# Designing a minibinder against a Roadblock/LAMTOR2 domain

The target is a Roadblock/LAMTOR2 domain-containing protein from Chloroflexota.

Target sequence: MDSKQVLTRTKAGRRFMGFMRALNRGSEQDVRGLVENDITDDALNAHSAEVWEAQLQYIRAMSGGLRVVNVIAEDEYRVVVLMQAHDNERLHVIDMAVEEDFPHRVAQFIQRLA

Starting binder: MRFFVFAFSGFRFDPKFDRRVLRTVAEMLSSKNPRTRREGLFLLRVLLDDYRRYRRRRRRRRRRQ

Folding the sequences together gives this model.
């Protein structure tokens, strides 16, 4: 099964691919754009925009970019995806959930590193 | 391990989804492909670390009561 085809079938999968594409580009503008446009207000109330930006920039800097290795679980509003860093080949797992209402912004983003 | 979690107050734990994650990990650990088995071991380690944090948090709450 092609992981990219699986990830284009659901709201969470499509948001995940767009979110990770922007993060992999990694400019300050790309990351700020993600935080301003693609994260729910409730998630921004839990952690400030500045915290979100700093953590996303850190993930990009430490990895050199993340590529999809395997889709572990997927449904309409949540995905768990195994990723691999470009620069050091370390594995990351991302558990991402999106809101059910349009535009399905990111409501949860959990990143783990071994 | 760095852990970055964003949730709003209405977000619910989903045990059906979480069981699906565990099923996939079990399948990966049983794979004939050694790379897939190593990936499964990484995921299992992540899940065990989460469980240890959860258990520690519960233990602290019981001590305070």
């Amino acid at each position: 099964m092609d992981s990219k085809q699986v990830l284009t079938r659901t709201k969470a999968g499509r948001r995940f691919m767009g979110f990770m594409r922007a993060l992999n580009r990694g400019s300050e503008q790309d990351v700020r754009g993600l935080v301003e446009n693609d994260i729910t207000d409730d998630a921004l109330n839990a952690h400030s925009a500045e915290v979100w930006e700093a953590q996303l920039q850190y993930i990009r800097a430490m990895s050199g970019g993340l590529r999809v290795v395997n889709v572990i679980a997927e449904d309409e509003y949540r995905v768990v995806v195994l990723m691999q860093a470009h620069d050091n080949e370390r594995l990351h797992v991302i558990d991402m959930a999106v809101e059910e209402d349009f535009p399905h912004r990111v409501a949860q983003f959990i990143q783990r590193l071994a | 391990m760095r852990f970055f979690v964003f949730a709003f107050s209405g977000f619910r734990f989903d045990p059906k989804f979480d069981r699906r994650v565990l099923r996939t990990v079990a399948e990966m650990l049983s794979s004939k492909n050694p790379r897939t088995r190593r990936e499964g071991l990484f995921l299992l380690r992540v899940l065990l670390d989460d469980y240890r944090r959860y258990r520690r948090r519960r233990r602290r709450r019981r001590r305070r009561q």

Every structure and every shift in binding described here is computed, not measured.

## F6M

F6, on the binder's strand, rests against target H47 and W52. All told, the F6M variant is predicted to bind about as well as the starting design, which remains the baseline. Methionine contacts target Q55 instead, suggesting that a flexible nonpolar chain can stand in for the ring.

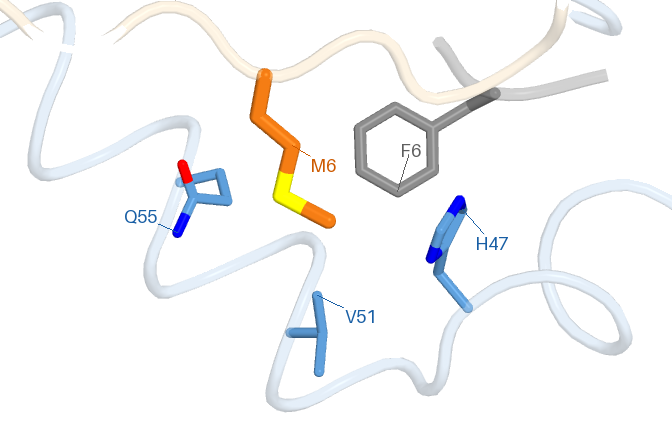
F6M with target H47, V51 and Q55 in blue, the old side chain in gray and the new in orange, and the old binder laid onto the new pose. The close-ups each come from a single predicted structure, whose polar contacts are dashed; the text follows the consensus of the predictions, so the two can differ.

## F42V

F42, in the binder's second helix, touches target L82, L91, H92, V93, L113 and A114. With F42V, modelled binding holds roughly steady, and the baseline stays. Valine reaches only L91 and A114 of that group, so the ring's wider footprint seems dispensable.

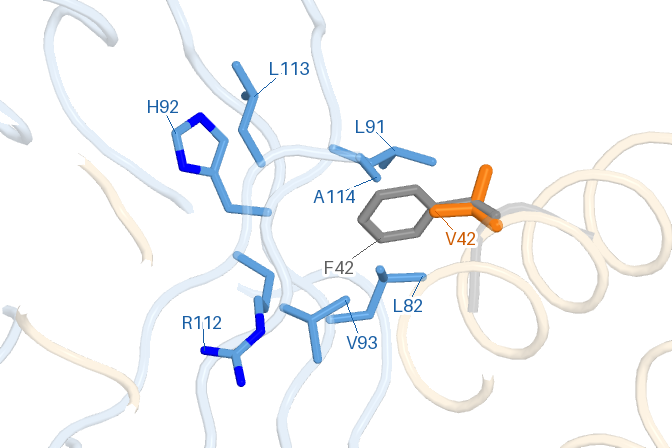
F42V among target L82, L91, H92, V93, L113 and A114.

## F6L and F17H

Binder F6 lies against target H47 and W52, while F17, in the first helix, nestles among target A73, E74, D75, R78, V79 and V80. With F6L and F17H, predicted affinity falls far below the baseline. No reliable pose emerges. Since position 6 tolerates methionine, suspicion falls on the more polar ring of histidine, though neither change is isolated.

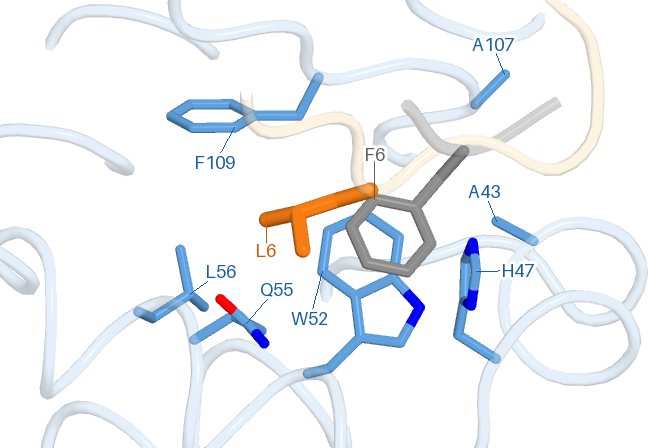
F6L near target H47, W52, Q55 and F109.

## M1F

M1, in the binder's opening loop, contacts target R112 and L113. Overall, the M1F variant is expected to bind much like the baseline and is not kept. The new ring only grazes target Y58. Binder R20 gains a salt bridge to target D75 while binder F6 leaves target W52, so gains and losses may cancel.

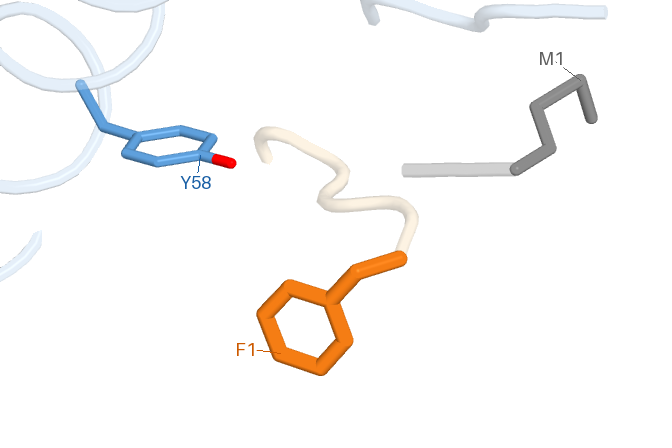
M1F and target Y58, with the old binder superimposed on the new pose.

## F3R and F6T

In the binder, loop residue F3 leans on target R112, and F6 on target H47 and W52. On trying F3R and F6T, computed binding stays about level, leaving the baseline in place. R3 brings a like charge near target R112, T6 meets target Q55, and binder F4 picks up target Y58. That added packing may offset any repulsion, and neither replaced ring appears essential.

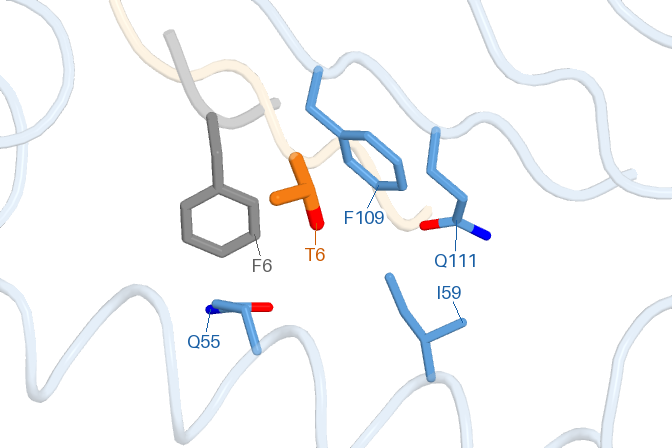
F6T with target Q55, I59, F109 and Q111, the old binder laid onto the new pose.

## V5I and L43K

The binder's strand residue V5 touches target I110, and its second-helix L43 sits against target I72, L82 and V93. V5I with L43K sharply decreases predicted affinity relative to the baseline. The binder cannot be placed with confidence. Burying a charged lysine among nonpolar side chains is a likelier cause than the modest enlargement of valine, but the two are not tested apart.

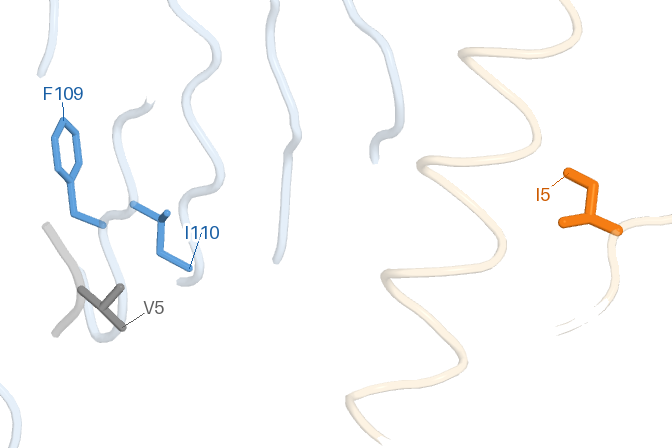
V5I beside target F109 and I110, with the variant laid onto the earlier pose.

## F17W

Binder F17 occupies the patch formed by target A73 to D75 and R78 to V80. Taken as a whole, the F17W variant is predicted to bind more weakly than the baseline. Its pose is uncertain. Tryptophan is aromatic too, so its larger double ring may simply fit poorly.

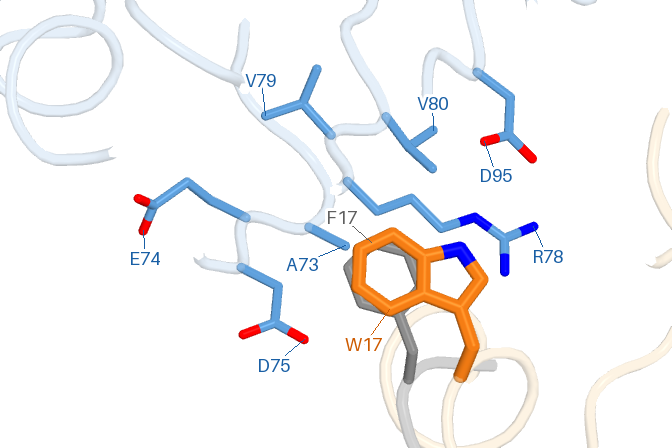
F17W with target A73 to D75, R78 to V80 and D95.

## F17Y and E39R

F17Y adds a hydroxyl to the binder's ring in that same patch, and E39R reverses the charge of a second-helix residue lying on target L82 and L91. Binding drops in the model. No trustworthy pose is available to explain why. Phenylalanine's site may have no room for a polar tip, although the arginine could also contribute.

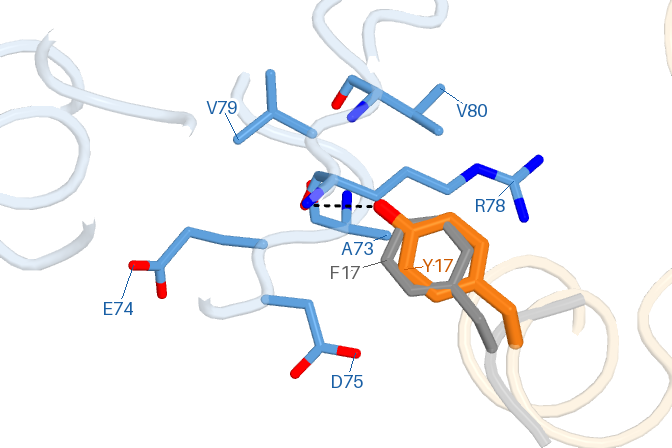
F17Y with target A73 to D75 and R78 to V80.

## F17D

F17D puts a short, acidic side chain in place of the binder's ring, whose neighbours include target E74, D75 and V80. Predicted affinity is greatly reduced from the baseline. Again there is no dependable pose. Aspartate probably forfeits nonpolar packing and adds repulsion from the target's acids, consistent with a site suited to phenylalanine's size and low polarity.

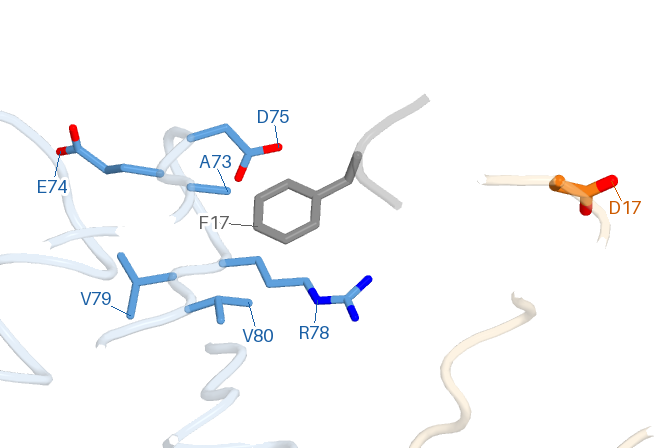
F17D with target A73 to D75 and R78 to V80, the variant superimposed on the earlier pose.

## S9G

S9, in the loop after the binder's strand, makes no lasting contact with the target. All told, the S9G variant is predicted to bind more strongly, and it becomes the baseline. Glycine merely brushes target A107, and binder F11 loses target Q108, so contacts do not explain the gain. Glycine may permit a backbone turn that is awkward for serine.

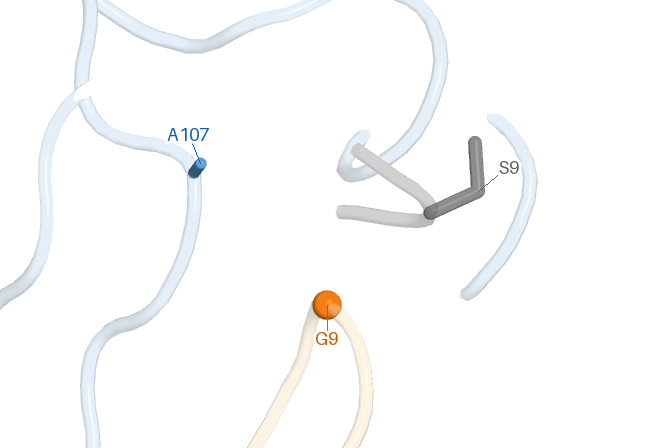
S9G and target A107, with the old binder laid onto the new pose.

## R12K and F42Y

Binder loop residue R12 makes backbone hydrogen bonds to target R78 and Q108 and touches A97, while binder F42 covers the patch around target L91 and V93. With R12K and F42Y, modelled binding declines. K12 scarcely reaches target R78 and Q108, and Y42 retains only target L91 and A114. Binder F8 and V46 also lose target A43 and V93, respectively. Valine at 42 has the same reduced footprint without evident cost, so the lysine or tyrosine's hydroxyl may be responsible.

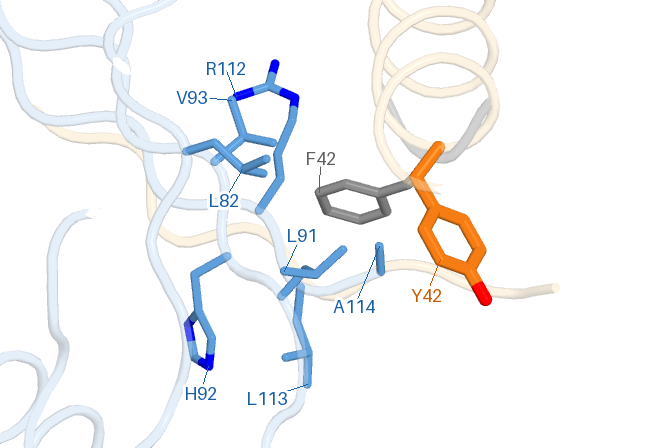
F42Y among target L82, L91, H92, V93, L113 and A114.

## F8L

F8, on the binder's strand, fits among target A43, W52, V106, Q108 and F109. With F8L, predicted affinity roughly matches the baseline, which is retained. Leucine contacts target H47 and W52 and makes a backbone hydrogen bond with F109, while binder F11 gains target I110. These may compensate for the lost ring.

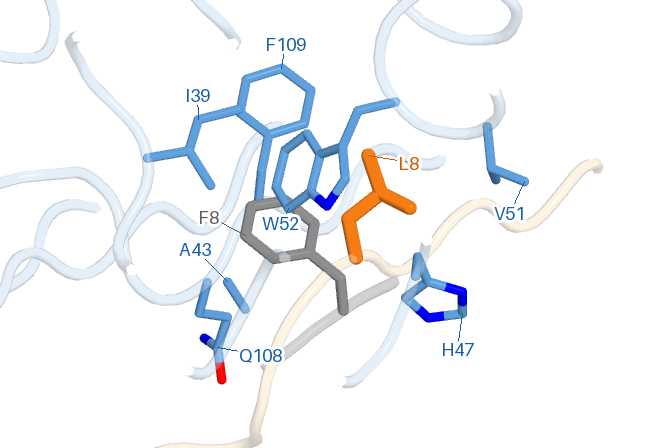
F8L near target A43, H47, W52, Q108 and F109.

## E39N

Binder E39 now rests on target L82. On balance, the E39N variant is computed to bind about equally well and is not carried forward. Asparagine keeps that contact. Binder M1 gains target A114, while binder F8, F42 and V46 lose target A43, H92 and V93, respectively. The negative charge appears unnecessary.

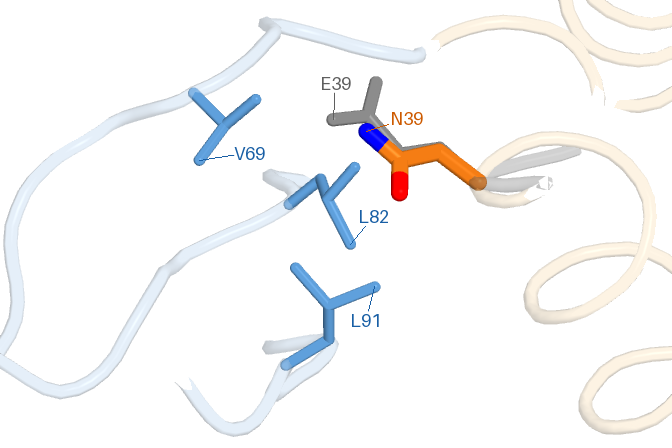
E39N with target V69, L82 and L91.

## F4I and V21R

Binder loop residue F4 contacts target Y58 and L113, pairing with the latter's backbone. V21, in the first helix, skims target I72, A73 and V80. With F4I and V21R, binding rises substantially in the model, and both changes enter the baseline.

I4 now lies on target R112, and binder F3 takes over the backbone bond to L113. R21 packs against target A73 and V80 despite the like charge of nearby R78. Binder F11 gains target I110 and binder R12 hydrogen-bonds to target Q108, while binder M28 loses its packing on target I72. The shifted backbone pairing or arginine's long aliphatic stem could account for the gain, but neither change can be credited alone.

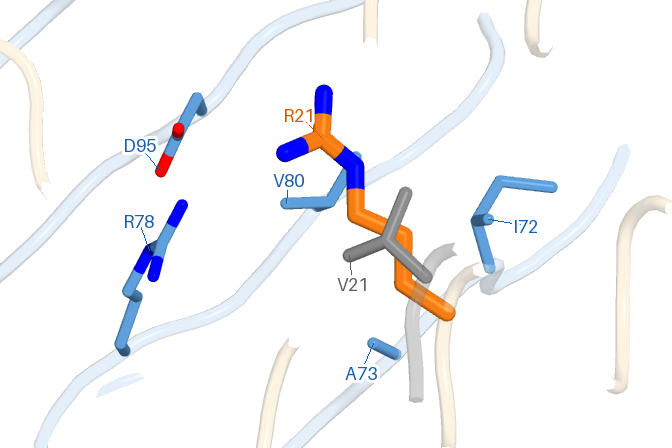
V21R with target I72, A73, R78, V80 and D95.

## M28Y and E39I

M28, in the binder's first helix, only lightly touches target N70, I72 and L82, and binder E39 lies on target L82 and L91. M28Y with E39I increases predicted affinity, giving a new baseline. Tyrosine hydrogen-bonds to target N70 and settles against I72 and L82, while isoleucine keeps glutamate's partners. Binder F42 and L43 lose target L82, and L43 also loses target V93. The new hydrogen bond and a nonpolar side chain beside the target's leucines may both help, though their shares are unknown.

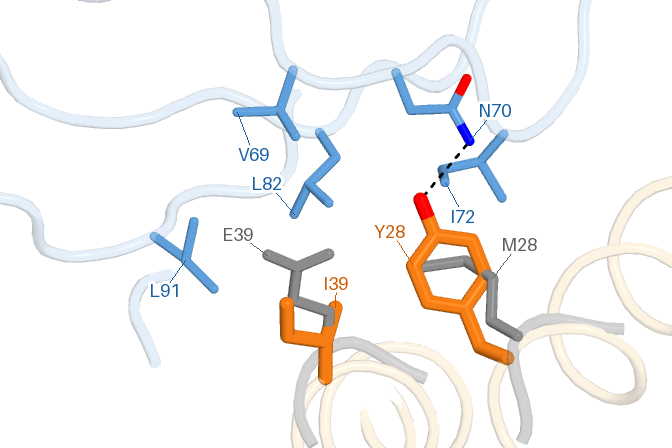
E39I and M28Y with target V69, N70, I72, L82 and L91.

## F8L and D49E

Binder F8 now contacts target I39, A43, W52 and V106 through F109, pairing with the backbone of F109. D49, in the second helix, packs against target R112 and forms a salt bridge with it. Altogether, the F8L and D49E variant is predicted to bind far more weakly and is set aside. Leucine keeps the backbone bond but packs only against target H47 and W52, and E49 has no stable contact. The earlier tolerance of F8L points toward the lost salt bridge, yet F8 is more extensively engaged in this baseline and may now matter more.

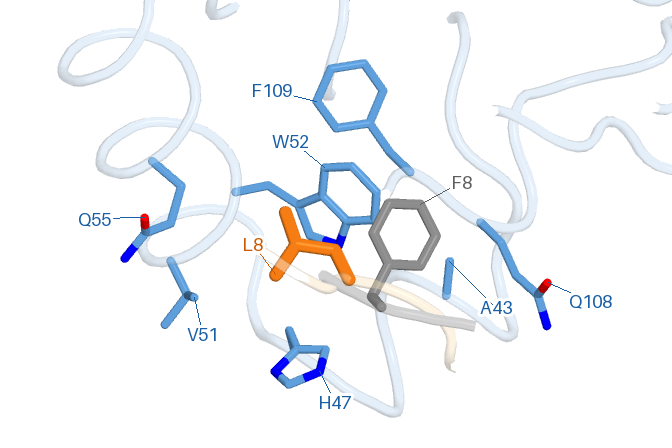
F8L near target A43, H47, W52, Q55, Q108 and F109.

## What the target wants from a binder

The best design carries F4I, S9G, V21R, M28Y and E39I. It is predicted to bind far better than the start, with a confidently modelled interface.

Final binder: MRFIVFAFGGFRFDPKFDRRRLRTVAEYLSSKNPRTRRIGLFLLRVLLDDYRRYRRRRRRRRRRQ

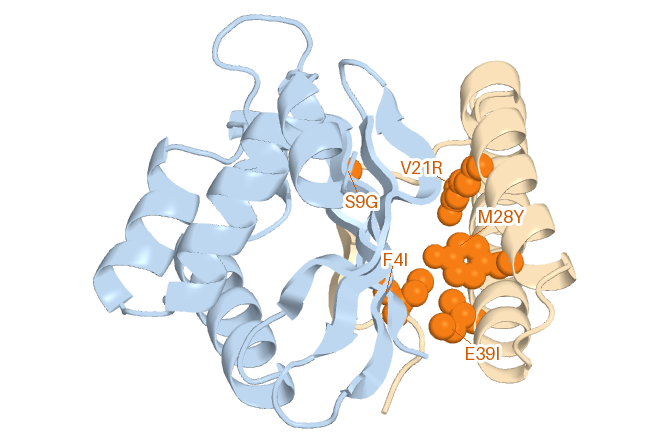
The whole final complex, with the target pale blue, the binder pale orange and side chains that differ from the start as orange spheres.

The predictions favor a binder that pairs its backbone with the target's strand at F109, Q111 and L113, through binder positions 3, 5, 6 and 8, and lays two helices across the neighbouring strands. The clearest side-chain preference is phenylalanine at binder position 17. Glycine is favored at 9, as are two pairs tested only together: isoleucine at 4 with arginine at 21, and tyrosine at 28 with isoleucine at 39.

Less certainly, the models support keeping a nonpolar residue at binder position 43, the ring of F8, the arginine at 12 and the short acid D49, which joins D50 in salt bridges to target R112. Binder positions 1, 3, 6 and 42 tolerate some substitutions in the starting design, so broad contact alone does not mark a residue as essential. The predictions argue against a bulkier, more polar or charged residue at 17 and, on the evidence of paired changes, against lysine at 43, lysine at 12 with tyrosine at 42, and glutamate at 49 with leucine at 8.